Engineer: An arginine juts from a helix at this site, beside strands bearing leucine, valine and phenylalanine. The target is a putative acetyltransferase from Pseudomonadota, and the binder is a 69-residue minibinder.

Target sequence: MTAPGIGHWVETNPSDFDDWDALLQLLGDCFAGMEGRIDPPSSLNHLTAADLARKSETGDLFLMRITGRPVACAFGLATPACYHVGKLAVAAPQRGQGMAREILDAAARAAGSHGLTCLEVQTRVELRENHRLFRRLGFSLVAGTSHAGHSRARSLTFRRAL

Starting binder: MTKEEKVKKLISRNLKNFGEYKVKRFEYISEPDYDKEDPDFVTVDVRVYTEDGEIFDEWFAAYLSDLDQ

Modelled complex:
């Protein structure tokens, strides 16, 4: 029996995890507060448990659990330029305890395994608390643009060199 | 530099290499928006006029401290 690490137990691609409905609920709960704050609305309204399972097969899943229940997660994907981290979520009761940093540290190790030298995240421009969080976690702003001639989601790309 | 000068620097940097276009001028669509909790973070909306007559509405973002170099 392996005791959990001291505040650093992130599971990468855990083979024993199959509760995609619980993970979907974590994401839904974490992103519910974005409604009315972003324009256009998030496409998360159409996300399914099957989509999450499929995403874990094409990339990496980072997961933290308490008593078997997901409390934090992210999905990683190697791209030609950078290791992208998406759907980063921490359950409200667990926020402020460094779980996002622990997940991103695990993602940094996975990025190195793919031969990549940076992490990348994207967030909507309206979600200013996310910008501040990523800056505290060592990310730098690299892009903020809109599509010319279109009403489109405005997103910022942040990167952290490894 | 003043905040206003830094915002103009941000815009100039982004318009120096604006796709395949040669930029003639720009104008502000609105006043620069500084984050209330971190006034170092700014976004700015501009209308860009190209030499060949194209018009684009763009926005740019930066941390002002990153513009001091």

Analyst: Every structure and outcome here is a computed prediction, with no experimental check. That arginine is R135, and all residues numbered above 100 are likewise the target's. At the start, binder F41, W59 and Y63 lie against the target, while D33, D35, E37, D45 and D66 form salt bridges with its arginines. Each design is compared with the parent, the best so far.

Engineer: What does E37→R do, in a binder loop?

Analyst: It is predicted to be neutral, so the parent stays. E37 rests against target R132 and pairs with its charge, whereas R37 finds no lasting partner. That salt bridge appears dispensable.

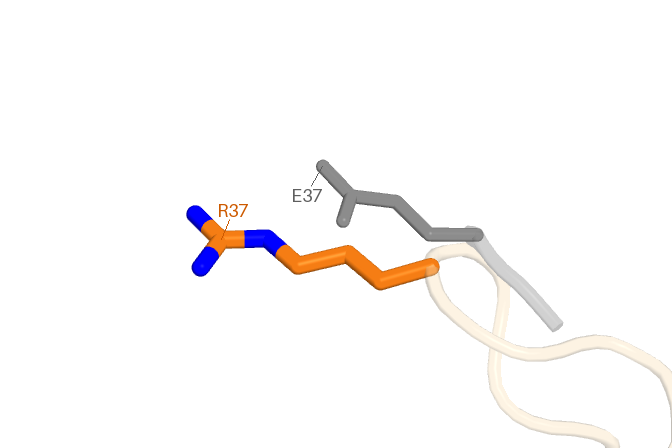
E37→R, with the old binder laid onto the new pose, the old side chain gray and the new orange; target residues, blue in close-ups, are too distant to appear. The close-ups each come from a single predicted structure, whose polar contacts are dashed; the text counts only contacts that most of the models share.

Engineer: And D33→H, also in a loop?

Analyst: This swap is expected to help, and the design becomes the parent. D33's salt bridge to target R128 goes, and H33 makes no steady contact. Elsewhere, W59 gains a hydrogen bond to target S146 and F41 leaves H131. These contacts don't clearly explain the gain.

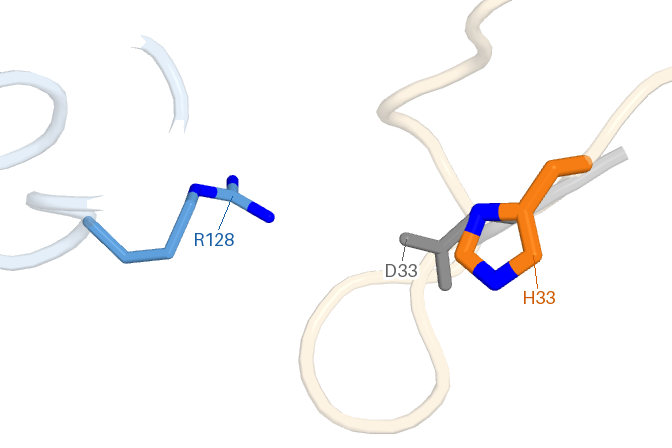
D33→H, shown with target R128.

Engineer: What about F18→Y + F56→H + F60→T?

Analyst: Together they are predicted to be beneficial, and all three carry forward. In the first helix, F18 has no steady contact, but Y18 lies against target V142, A143 and R159, with a backbone hydrogen bond to R159. In the third strand, neither old phenylalanine engages the target; H56 also stays clear, and T60 grazes A143 and G144.

Binder N14 now meets L141 and V142, and D40 pairs with R135. Lost are D35's packing against R128, D45's bridge to R154 and W59's bond to S146. Recruiting the first helix may explain the gain, but no single swap can take the credit.

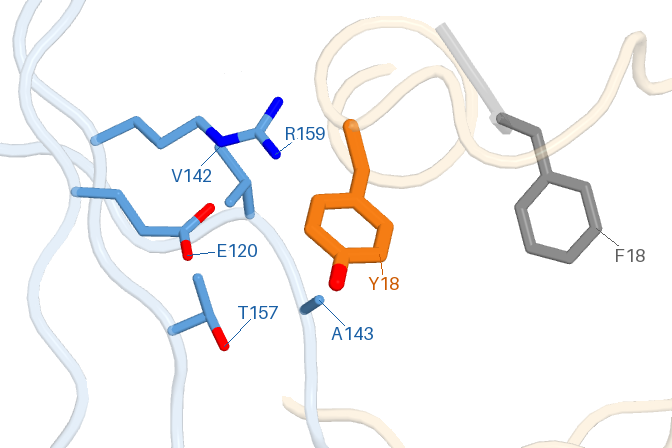
F18→Y, with the old binder laid onto the new pose, among target E120, V142, A143, T157 and R159.

Engineer: How does the loop swap D40→N fare?

Analyst: It is predicted to be strongly deleterious. Asparagine has aspartate's shape without its charge, and the salt bridge to target R135 disappears. N14 also loses L141, while Y18 loses A143 and its hydrogen bond to R159.

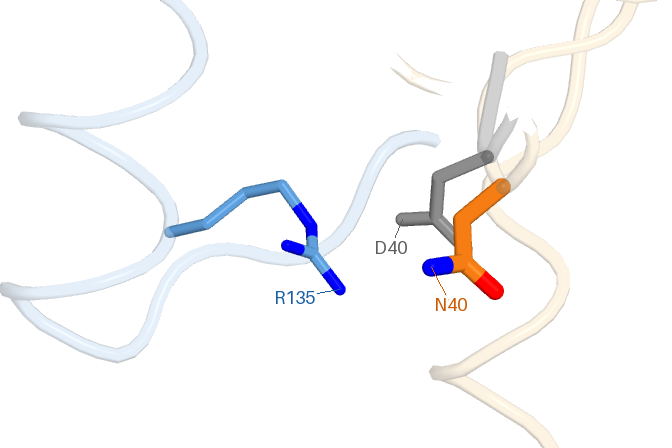
D40→N, shown with target R135.

Engineer: And D40→G?

Analyst: Glycine is expected to hurt badly too. The R135 bridge goes again, along with N14's contact with L141 and Y18's bond to R159. Both replacements remove the negative charge, which suggests that charge is what matters here.

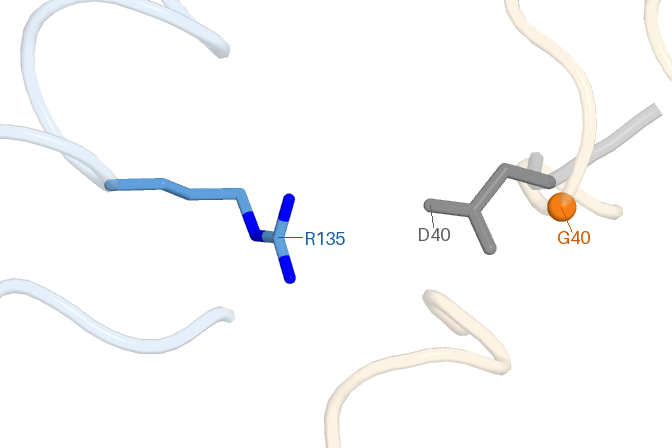
D40→G, shown with target R135.

Engineer: What happens with W59→V, in the third strand?

Analyst: That is predicted to be damaging. Tryptophan spans target V125, G144, R154 and L156, while valine reaches only V125 and R154. The binder shifts, bringing A61 against L156 and restoring D45's bridge to R154, but giving up the D40 bridge, N14's contact with L141 and Y18's bond to R159. The broad ring probably covers a surface too wide for valine.

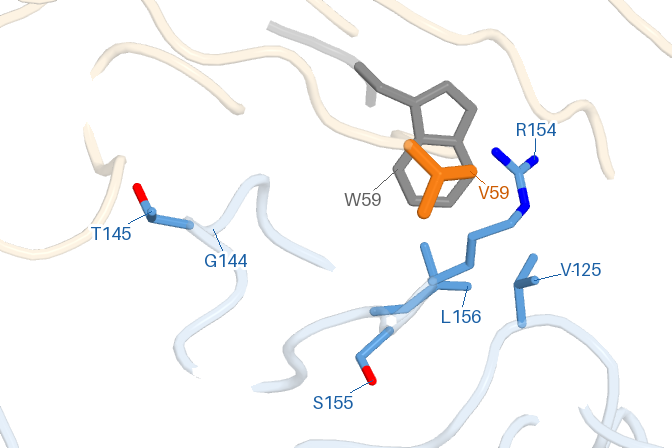
W59→V, with target V125, G144, T145, R154, S155 and L156.

Engineer: And N14→S, in the first helix?

Analyst: It is expected to hurt. N14 nestles against target L141 and V142, and serine trades that for a hydrogen bond to the V142 backbone. D45 regains R154, but Y18 lets go of R159 and D40 of R135. The new bond apparently cannot make up for the lost fit.

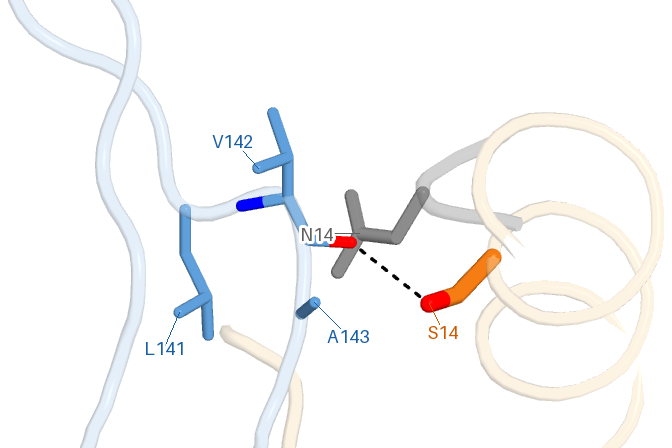
N14→S, with target L141, V142 and A143.

Engineer: What does Y63→M do, in the third strand?

Analyst: It is predicted to be severely damaging. In the parent, Y63 sits among target H131, R135, L141 and F158 and hydrogen-bonds to H131. With methionine, which has neither ring nor hydroxyl, the binder cannot be placed reliably.

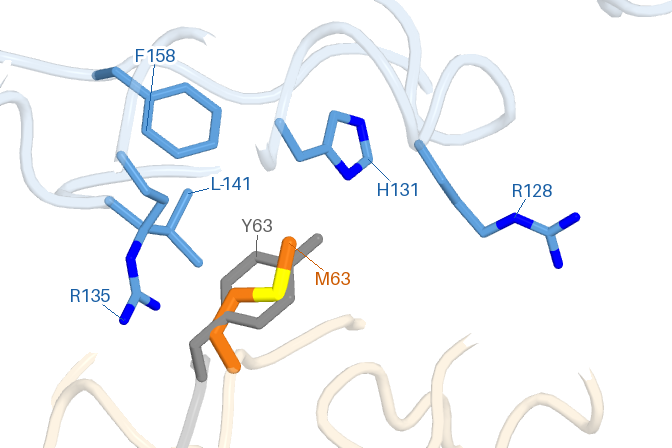
Y63→M, with target R128, H131, R135, L141 and F158.

Engineer: How about Y63→L?

Analyst: Leucine is also predicted to be highly deleterious. Tyrosine's seat between the target's helix and strands gives way to an uncertain pose, so hydrophobicity alone seems insufficient.

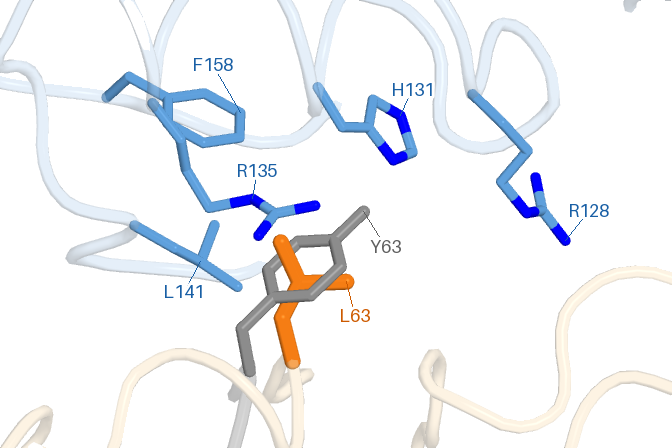
Y63→L, with target R128, H131, R135, L141 and F158.

Engineer: And Y18→L, in the first helix?

Analyst: This design is expected to hurt the interface. Leucine keeps target A143 but loses tyrosine's contacts with V142 and R159, and binder Y63 slips off F158. The longer aromatic side chain probably reaches across the target's strands better.

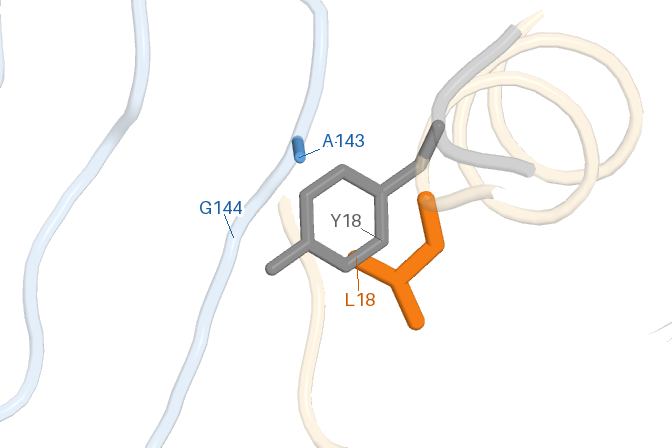
Y18→L, with the old binder laid onto the new pose, near target A143 and G144.

Engineer: What comes of F41→I, in the second strand?

Analyst: The swap is predicted to be very damaging. F41 lies against target V125, R128 and L156, whereas the isoleucine design has no dependable placement. A flat ring may fill this patch in a way that a shorter, branched side chain cannot.

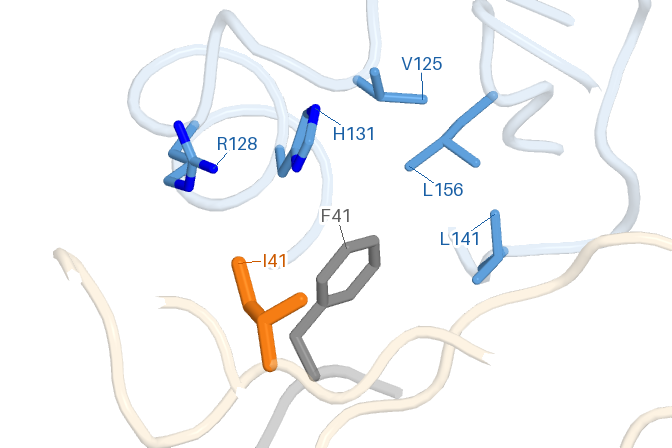
F41→I, with target V125, R128, H131, L141 and L156.

Engineer: Back at position 63, what about Y63→V?

Analyst: Valine is expected to hurt greatly. The pose is again too uncertain to read contacts from. Methionine, leucine and valine all lack both the ring and the hydroxyl that can bond to target H131, so they cannot tell us which feature matters more.

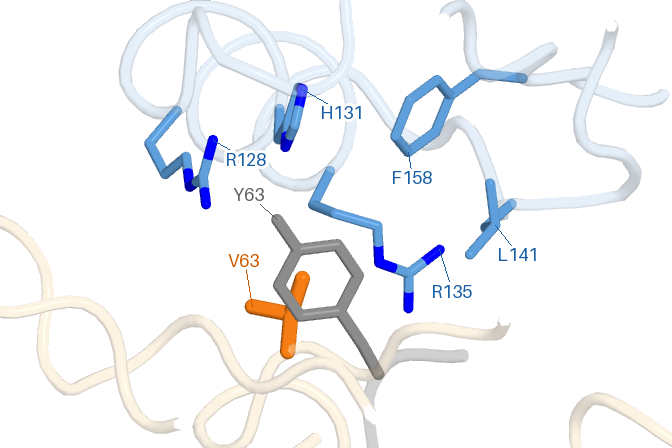
Y63→V, with target R128, H131, R135, L141 and F158.

Engineer: And next door, A62→M?

Analyst: It is predicted to be deleterious. Methionine only brushes target L141, as alanine does. D45 regains R154, but N14 loses L141 and V142, and Y18 loses its bond to R159. The added bulk may nudge the first helix away.

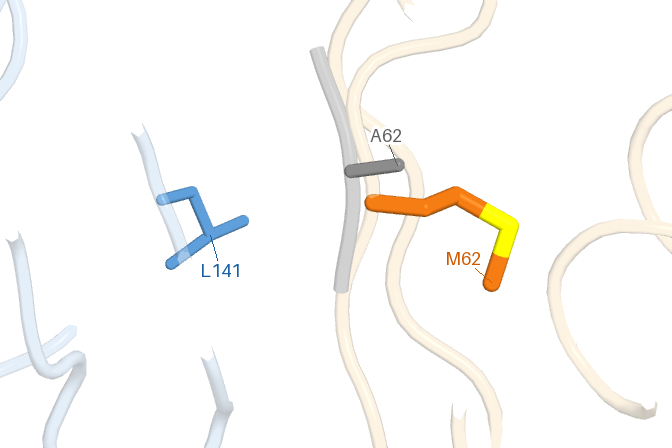
A62→M, shown with target L141.

Engineer: What about R13→Y, in that helix?

Analyst: That one is expected to hurt. Neither side chain holds a steady target contact, yet N14 loses L141, and Y18 loses A143 and its R159 bond, while D45's bridge returns. The effect looks indirect, perhaps through how the helix sits.

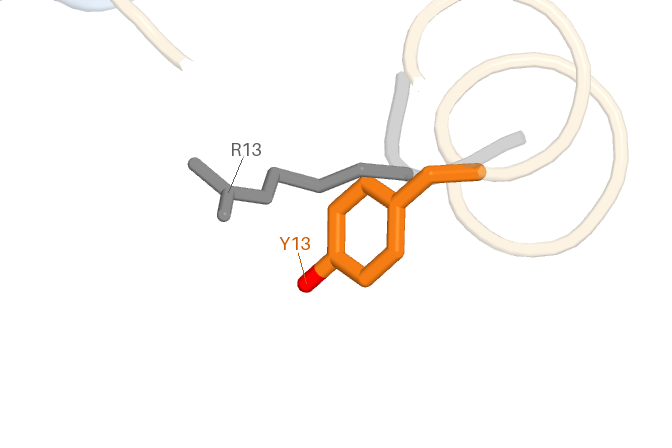
R13→Y, with no target residue near enough to be drawn.

Engineer: How does D66→E fare, in the second helix?

Analyst: It is predicted to be advantageous, and this design becomes the parent. Glutamate keeps aspartate's salt bridge to target R135, settles against R135 and S140, and hydrogen-bonds to the L141 backbone. The extra methylene seems to supply reach while preserving the charge.

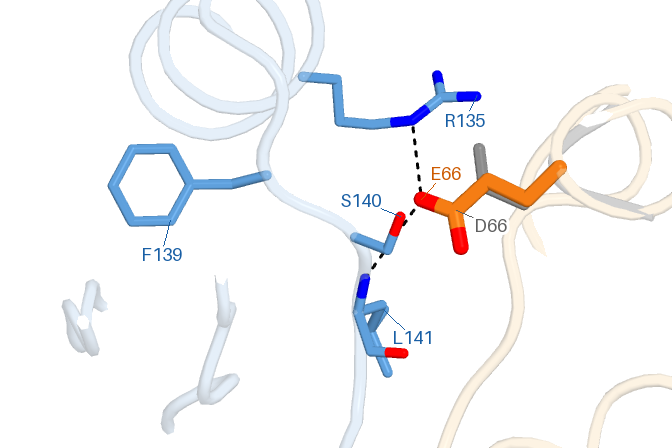
D66→E, with target R135, F139, S140 and L141.

Engineer: And D45→G, in the second strand?

Analyst: The swap is predicted to be severely deleterious. D45 only skims target R154 in the parent, yet with glycine the binder has no trustworthy pose. So faint a contact doesn't explain that; glycine's flexibility may weaken the binder's own sheet.

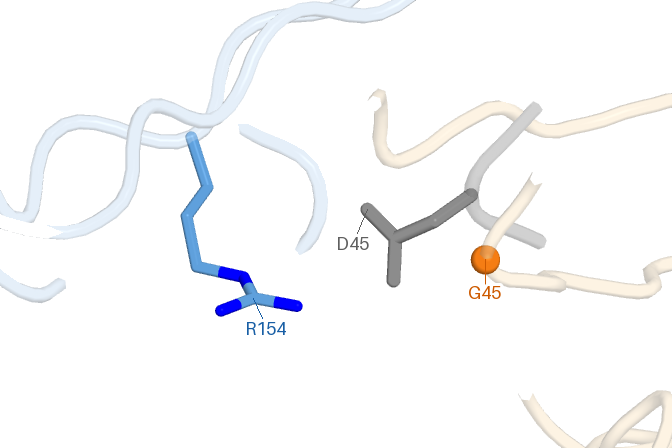
D45→G, shown with target R154.

Engineer: What about K8→D + R13→Y + V23→A?

Analyst: The combination is predicted to be damaging. In this parent, R13 hydrogen-bonds to the backbone of target L141, and Y13 does not. Position 8, in the first helix, and position 23, in a loop, have no steady contact before or after. D45 regains R154, while E66 loses its packing against R135. R13→Y is expected to hurt by itself in the earlier parent, so it plausibly contributes, but the other swaps may too.

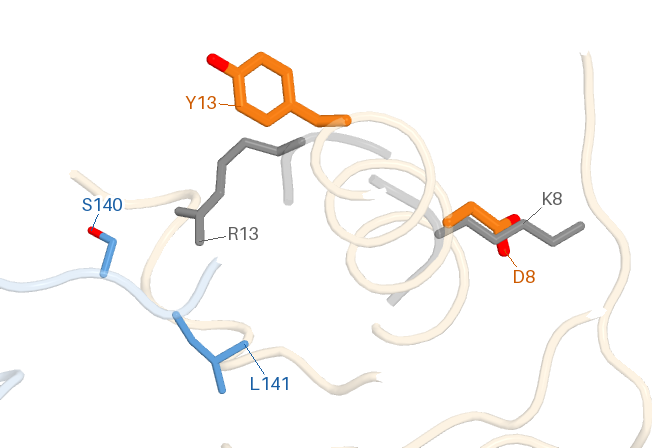
R13→Y and K8→D, with target S140 and L141.

Engineer: Which design is best overall?

Analyst: The one carrying F18→Y + D33→H + F56→H + F60→T + D66→E. Against the start, that set is predicted to be strongly beneficial, and the interface is modelled with confidence.

Final binder: MTKEEKVKKLISRNLKNYGEYKVKRFEYISEPHYDKEDPDFVTVDVRVYTEDGEIHDEWTAAYLSELDQ

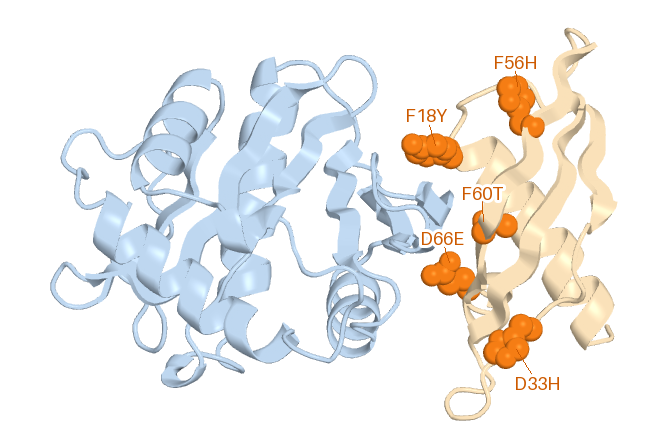
The whole final complex, with the target pale blue, the binder pale orange and side chains that differ from the start as orange spheres.

Engineer: So what does this target want from a binder?

Analyst: The predictions favor an aromatic face on the binder's sheet: F41 against target V125, R128 and L156, W59 across V125, G144, R154 and L156, and Y63 among H131, R135, L141 and F158. The first helix extends that face, with N14 on L141 and V142, Y18 reaching R159, and R13 bonding to the L141 backbone.

They also favor negative charge around target R135, from aspartate at binder position 40 and the longer glutamate at 66. Binder S65 hydrogen-bonds to R135, Q69 bonds to S140 and D35 pairs with R128, though no swap tests those. The salt bridges from positions 33 and 37 appear expendable.

The predictions argue against replacing the interface rings with aliphatic side chains, removing the charge at 40, or putting tyrosine at 13, serine at 14, methionine at 62 or glycine at 45.